Designing a minibinder against a DUF4286 family protein

The target is a DUF4286 family protein from Actinomycetes, and the sequence used here may be a single domain of it. The binder is a 90-residue minibinder.

Target sequence: MTTVRKNAILVVSIEVDPVDAEELHRWYDEEHGPERLAMPGFVSLRRFRAHDNPNRFLALYELEYPEAATSPEYMSQVQSQWARDVMAKWKQWDRNVWIELTSNDR

Starting binder sequence: MYEEIVEIMELALERLVGDELSDRTRERIERAIELFAALYLESSGGEPPSKEELAAALWNMILEYHPGSEVTLEETEEEIEEVVEEVAGR

Predicted starting complex, target first:
């Protein structure tokens, strides 16, 4: 029995006002990152700041398979009031799951 | 069973936040609903989600795709319950 691997990433981009950035980072570090990494199929989380915009951030999750980000386990998790408060401050955001097409080394 | 789950969640979505959603956000949440229903039934062997599970999932989808919504979990639970009764009564 062979399972075909489908490498995928979940990418969330977020812009906040400068005064809200520290709470966003604390929420990711203390609650949201750990919660997502405990879900089946979530392998790692890397977070980035936009080079040209100090208030725009990216969360990149490596997934074992794209369905990890739409699974019943993922979708049924009740998020905290803190999560709601943090997300209410997002000025712009986008969320996408991407499936790997190729992997090239240099 | 799949169609009923999707119908319940989509009706509740529209009643809760339908006037707030762009076409793109609506389509994305509706897609998530379809995937949830299909995957849940596959994993449960055909057993439908409870009302509580439907509400948690829908509320989570609203948070994920429409962050900043003021809809509460309690309001979502109430709407799911109302829609379930309406669908069952047809």
């Amino acid at each position: 029995m062979t399972t075909v691997r489908k490498n995928a990433i979940l990418v969330v981009s977020i812009e906040v006002d400068p005064v809200d950035a520290e709470e966003l980072h604390r929420w990711y570090d203390e609650e949201h990152g750990p919660e997502r990494l405990a879900m089946p199929g979530f392998v790692s989380l890397r977070r980035f700041r936009a080079h040209d915009n100090p208030n725009r951030f990216l969360a990149l999750y490596e997934l074992e398979y794209p369905e990890a980000a739409t699974s019943p386990e993922y979708m049924s998790q009740v998020q905290s009031q803190w999560a709601r408060d943090v997300m209410a401050k997002w000025k712009q955001w986008d969320r996408n799951v991407w499936i790997e097409l190729t992997s090239n080394d240099r | 069973m799949y169609e009923e789950i999707v119908e319940i969640m989509e009706l509740a979505l529209e009643r809760l936040v339908g006037d707030e959603l762009s076409d793109r956000t609506r389509e994305r949440i509706e897609r998530a609903i379809e995937l949830f229903a299909a995957l849940y039934l596959e994993s449960s062997g055909g057993e439908p989600p409870s009302k509580e599970e439907l509400a948690a999932a829908l509320w989570n989808m609203i948070l994920e795709y429409h962050p900043g919504s003021e809809v509460t979990l309690e309001e979502t639970e109430e709407e799911i319950e109302e829609v379930v009764e309406e669908v069952a009564g047809r």

The site spans target helices (R36, E67, T70, P72, Y74 to S76, R84, M87 and A88), loops (S71, Q77, Q79 and W90) and a strand (W93 to N96). Every structure and binding effect below is computed, so however plausible, none is a measurement.

Each step edits the working design, the best binder so far, and is judged against it. At first this is the starting binder, which cannot be placed reliably on the target.

Step 1. The edits are A to Y at position 56 and Y to F at position 65, both in the binder's third helix. The variant's predicted interaction loses strength against the working design. One edit adds an aromatic ring and the other removes a hydroxyl, but neither binder docks convincingly, so contacts cannot explain the result.

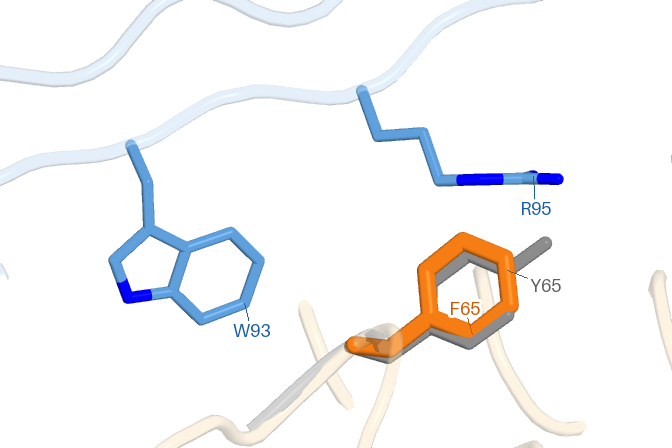
Y to F at position 65 beside target W93 and R95, with the old side chain gray, the new one orange and target residues blue. Only one of the repeated predictions is pictured each time, with dashes for its possible hydrogen bonds; the text follows the consensus of the predictions, so the two can differ.

Step 2. R to V at position 28, in the second helix, accompanies Y to F at position 65. The binder's modelled hold on the target is weaker. Both edits remove polar groups, but placement remains too uncertain to say whether those groups have partners.

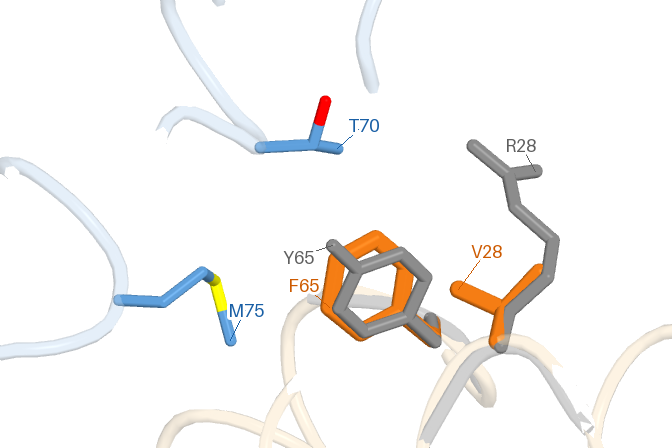
R to V at position 28 and Y to F at position 65, with the binders superimposed and target T70 and M75 drawn.

Step 3. The second helix takes R to G at position 28 and S to P at position 43. Versus the working design, this variant is predicted to bind worse. Glycine and proline both tend to destabilize helices, a possible cause, though there is still no trustworthy pose to inspect.

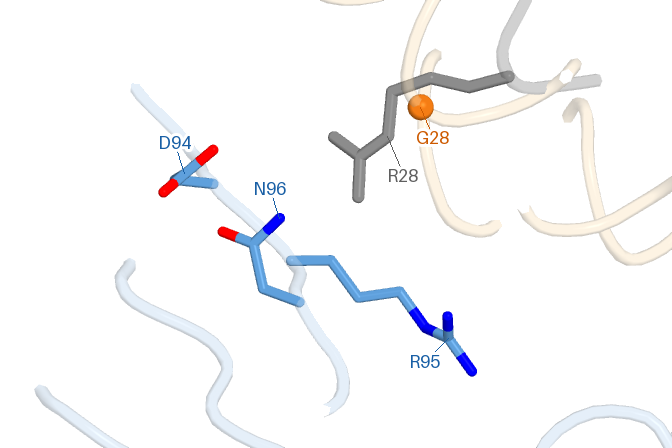
R to G at position 28, with target D94, R95 and N96.

Step 4. F to W at position 36, in the second helix, comes with G to P at position 68, in the loop after the third. The result is a large gain in predicted affinity, and a credible pose appears. Binder W36 lies against target T70 and M75, while binder P68 rests on target W93. The larger indole may cover more nonpolar surface, and proline may stiffen the loop while offering its ring to the target's tryptophan. Neither edit can be credited alone, and both enter the working design.

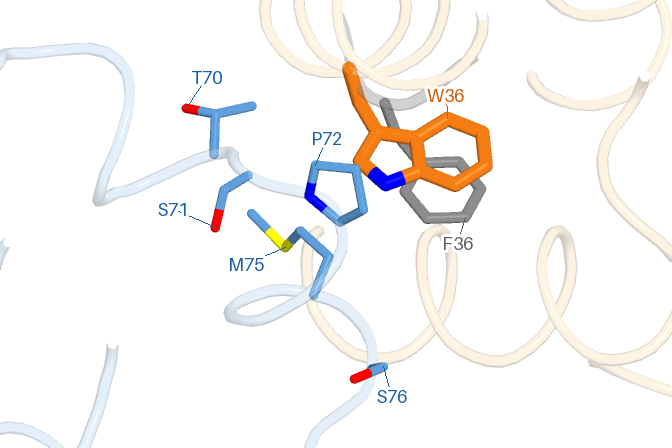
F to W at position 36, with target T70, S71, P72, M75 and S76.

Step 5. The second helix receives L to Q at position 35 and Y to W at position 40. The computed effect is unfavorable for binding. Binder L35 sits against target T70, which glutamine only grazes, while either ring at position 40 reaches target P72. Binder W36 also leaves target T70, and binder A57 loses its backbone hydrogen bond to target M75. Thinner nonpolar cover over the threonine may be the cost.

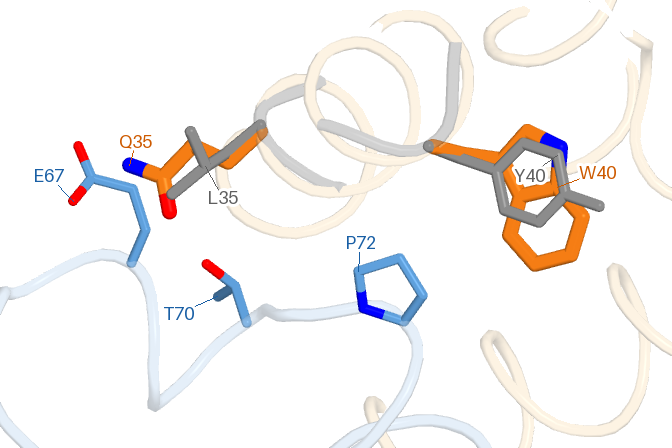
L to Q at position 35 and Y to W at position 40, with target E67, T70 and P72.

Step 6. Here the edits are W to L at position 36 and A to I at position 56. Their predicted effect on binding is strongly detrimental. Isoleucine meets target S76 and V78, where alanine hardly reaches the surface. However, leucine trades tryptophan's contacts with target T70 and M75 for target P72. Binder L39 likewise slides from T70 to P72, and the backbone bond from binder A57 disappears. Leucine may be too small to hold this helix in place.

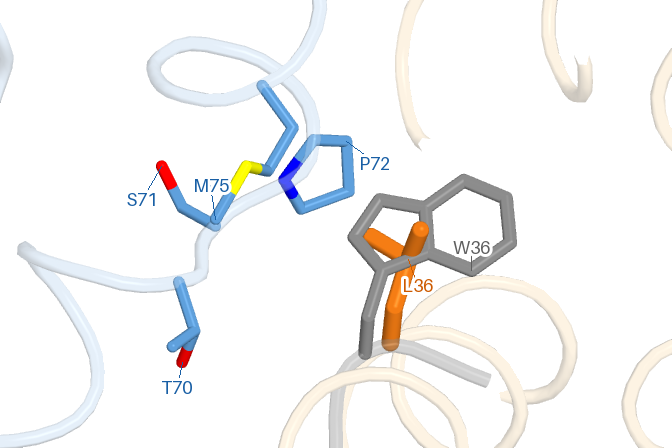
W to L at position 36, with target T70, S71, P72 and M75.

Step 7. R to H at position 28 is paired with Y to A at position 65. The modelled interaction loses much of its strength, and the pose becomes unreliable. In the working design, binder R28 forms a salt bridge with target D94 and hydrogen bonds with target N96 and the R95 backbone. Binder Y65 lies along target R95 and hydrogen bonds to it, while its backbone bonds to target W93. Both edits disturb the grip on one strand, and either could be responsible.

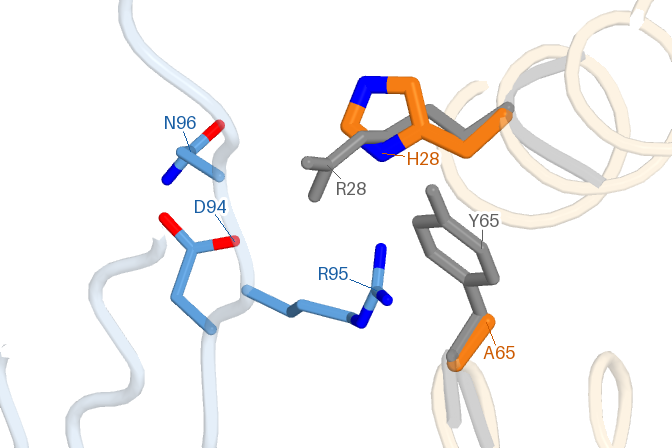
R to H at position 28 and Y to A at position 65, with the binders superimposed and target D94, R95 and N96 drawn.

Step 8. The third helix takes A to E at position 57 and E to P at position 64. The binder's predicted hold is far weaker, with no dependable placement. Binder E64 forms salt bridges with target R36 and R95 and a hydrogen bond with target Y74. Proline can supply none of these and may distort the helix. Glutamate at position 57 may also crowd the close backbone approach to target M75.

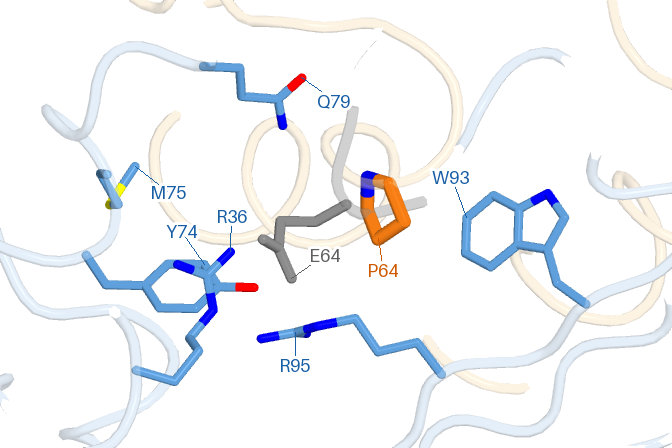
E to P at position 64, with target R36, Y74, M75, Q79, W93 and R95.

Step 9. The edits are L to Y at position 39 and N to I at position 60. This variant is expected to bind far worse and no longer docks convincingly. Binder L39 fits against target E67 and T70, where tyrosine may be too bulky. Binder N60 touches target M75 and hydrogen bonds to target Q79 and the backbone of M75 and Q77. Isoleucine is similar in size but lacks the amide needed for those bonds.

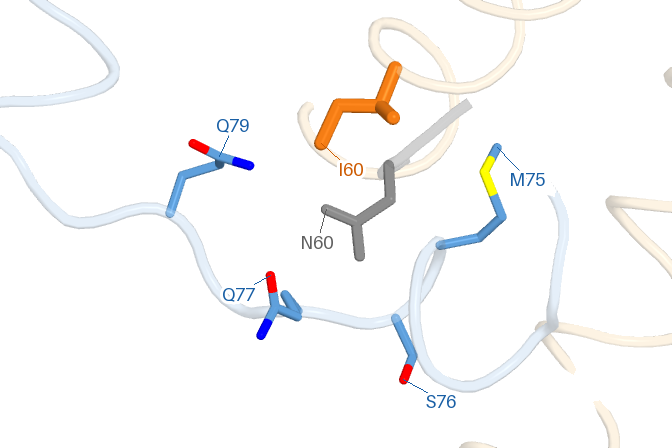
N to I at position 60, with target M75, S76, Q77 and Q79.

Step 10. R to K at position 24, in the second helix, joins A to M at position 57. Predicted affinity suffers a large loss, and the pose is again uncertain. Binder R24 forms a salt bridge with target D94, and lysine keeps the charge but not the reach or geometry. Methionine, like glutamate in step 8, may be too large where the binder backbone meets target M75.

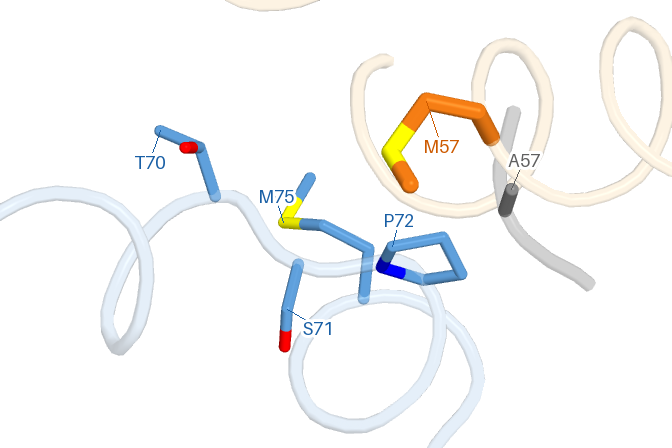
A to M at position 57, with target T70, S71, P72 and M75.

Step 11. The third helix receives A to T at position 56 and W to Y at position 59. The computed effect is favorable for binding. Threonine settles against target S76, which alanine only brushes. Tyrosine keeps tryptophan's contact with target Q79 and turns its packing against target R84 into a hydrogen bond. These changes apparently outweigh the lost backbone bond between binder A57 and target M75. Both edits join the working design.

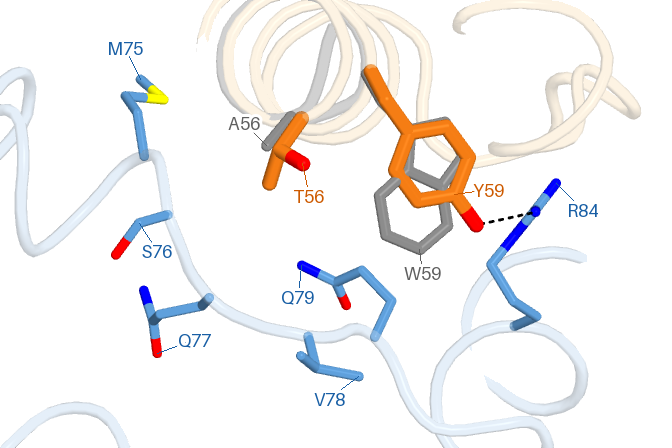
A to T at position 56 and W to Y at position 59, with target M75 through Q79 and R84.

Step 12. The second helix takes W to H at position 36 and L to R at position 39. The modelled effect on binding is strongly detrimental. Histidine keeps target M75 but exchanges T70 for P72. Arginine leaves target E67 for P72 and comes close to target R5, suggesting charge repulsion. Farther away, binder Y59 and N60 both let go of target Q79.

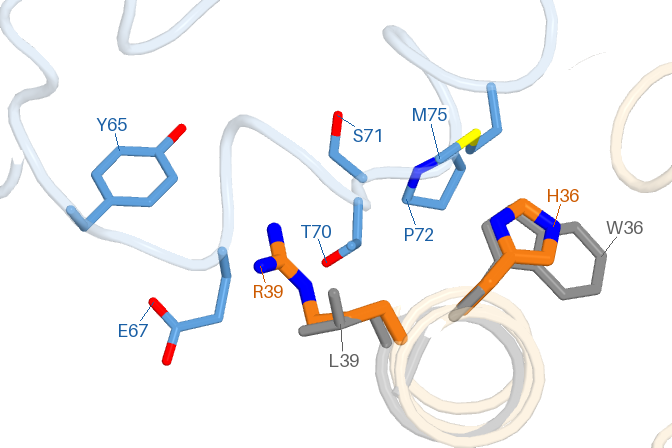
W to H at position 36 and L to R at position 39, with target Y65, E67, T70, S71, P72 and M75.

Step 13. S to W at position 43 is combined with P to R at position 67, in the binder's loop. The predicted interaction loses considerable strength. Locally, little explains this: tryptophan rests on target P72, which serine scarcely meets, and arginine keeps proline's contacts with target M87, W90 and W93, adding a backbone hydrogen bond to W93. But binder Y59 and N60 lose target Q79, and N60 also leaves target M75. Added bulk or a looser loop may shift the third helix.

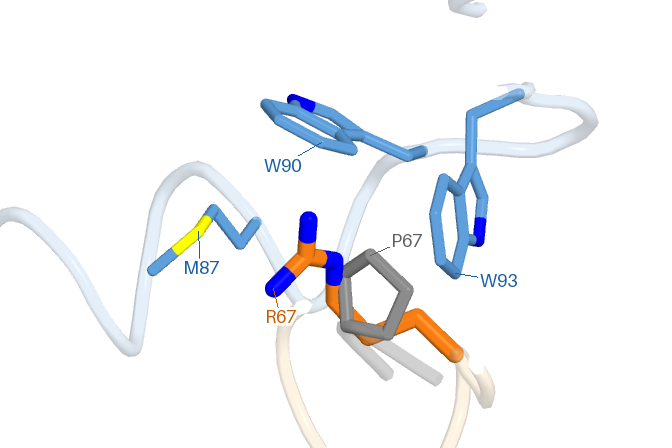
P to R at position 67, with target M87, W90 and W93.

Step 14. The edits are E to Q at position 64 and Y to F at position 65. The binder's computed hold is far weaker. Glutamine still lies against target Y74 and R95, and now M75, but loses the salt bridges to R36 and R95 and the hydrogen bond to Y74. Phenylalanine keeps the packing and backbone bond of tyrosine but cannot hydrogen bond to target R95. With shape nearly preserved, the missing charge and hydroxyl are the likely cause, in unknown proportions.

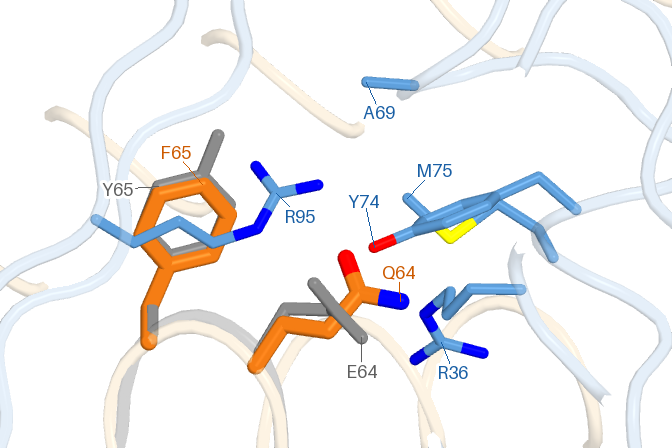
E to Q at position 64 and Y to F at position 65, with target R36, A69, Y74, M75 and R95.

Step 15. L to V at position 39 accompanies P to L at position 68. Versus the working design, the variant is predicted to bind far worse. Valine meets target P72 instead of E67, while the new leucine keeps target W93 and adds A88. Binder L35 loses target T70, and binder Y59 and N60 lose target Q79. The shorter side chain or the more flexible loop may unseat the helices.

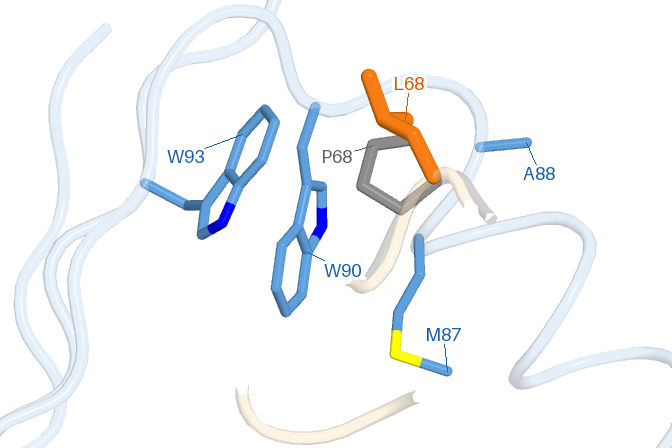
P to L at position 68, with target M87, A88, W90 and W93.

Step 16. The second helix takes R to Q at position 28 and S to I at position 43. Predicted affinity stays roughly at parity. Glutamine gives up the salt bridge to target D94 but keeps the hydrogen bonds to target N96 and the R95 backbone, and binder R24 gains a bond to N96. Isoleucine and binder W36 both reach target P72, while binder L35 leaves target T70. Gains and losses seem to cancel, and the working design stays as it is.

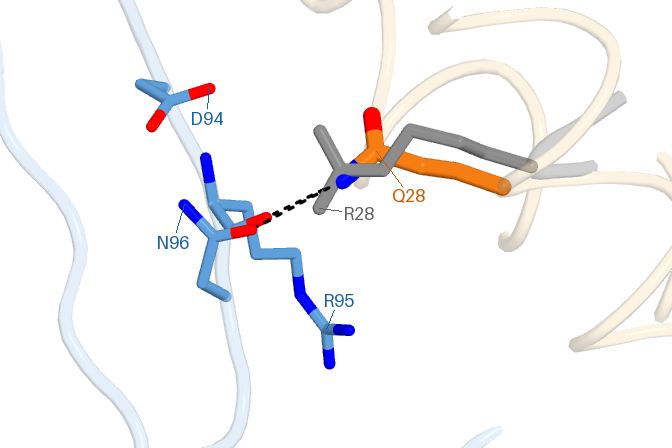
R to Q at position 28, with target D94, R95 and N96.

Step 17. R to Q at position 28 now comes with E to D at position 64. The computed effect is favorable for binding. Binder Q28 and R24 behave as in step 16. Aspartate keeps glutamate's salt bridges with target R36 and R95 and its hydrogen bond to Y74. The contacts do little to explain the gain, though a shorter acid may lose less freedom on binding. Neither edit is tested alone, and both are carried forward.

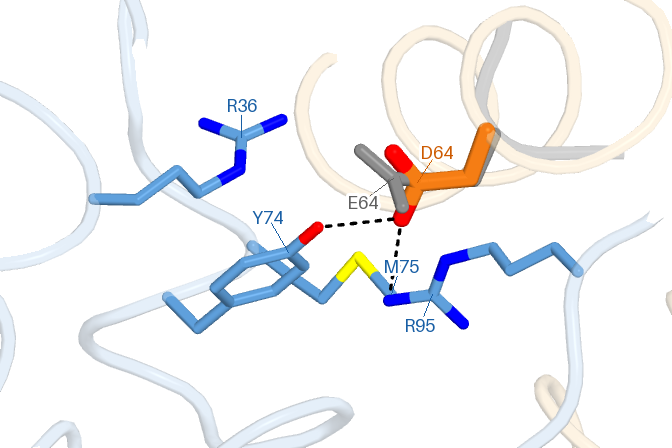
E to D at position 64, with target R36, Y74, M75 and R95.

Step 18. L to A at position 63, in the third helix, is paired with V to W at position 71, in the following loop. The predicted effect on binding is detrimental. Binder L63 nestles among target Q79, R84 and M87, whereas alanine only skims Q79 and M87. Binder V71 makes a backbone hydrogen bond to target R84, but tryptophan finds no lasting partner, and binder S69 loses its own backbone bond to R84. The variant probably leaves a gap and displaces the loop.

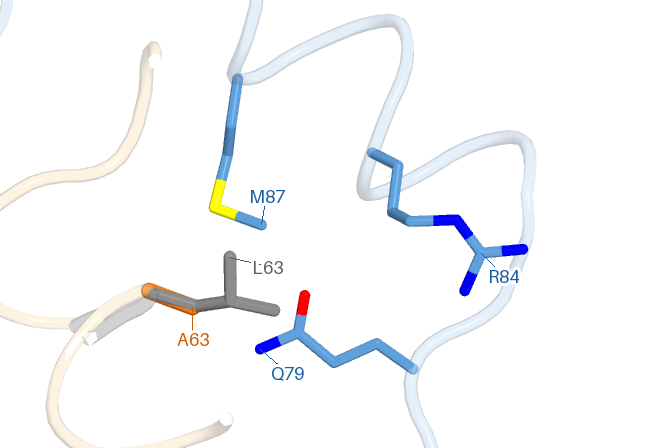
L to A at position 63, with target Q79, R84 and M87.

The best design overall comes from step 17 and is predicted to bind far better than the start, with a confidently modelled interface. Its edits leave Q28, W36, T56, Y59, D64 and P68 in the binder.

Final binder sequence: MYEEIVEIMELALERLVGDELSDRTREQIERAIELWAALYLESSGGEPPSKEELATALYNMILDYHPPSEVTLEETEEEIEEVVEEVAGR

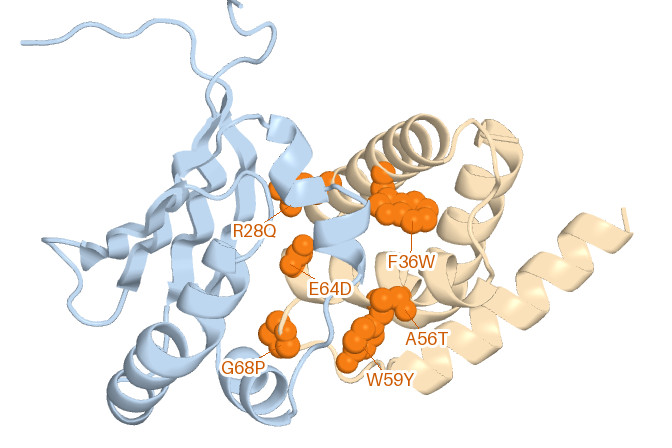
The final complex, with the target pale blue, the binder pale orange and side chains that differ from the start as orange spheres.

Because edits come in pairs, single-position preferences are inferences. Along the target's strand, the predictions favor polar partners: binder R24 for D94 and N96, a hydrogen-bonding side chain such as binder Q28 for N96 and the R95 backbone, and binder Y65 for R95. Binder position 64 favors an acid to join target R36, Y74 and R95.

Around target E67 to M75, the predictions favor nonpolar cover from binder W36, L39, Y40 and M61. Along the third helix, they favor binder T56 against target S76, a small residue at position 57, Y59 bonding to target R84, the N60 amide bonding to target Q79 and nearby backbone, and L63 reaching target M87. In the binder's loop, P67 and P68 meet target W93, while the backbone of S69 and V71 holds target R84.

The predictions argue against neutralizing position 64, shrinking the side chain at 36 or 63, placing positive charge at 39, enlarging 57, removing the polar groups at 60 and 65, or replacing the loop prolines. Extra contact with target P72 brings no predicted gain in any variant that adds it.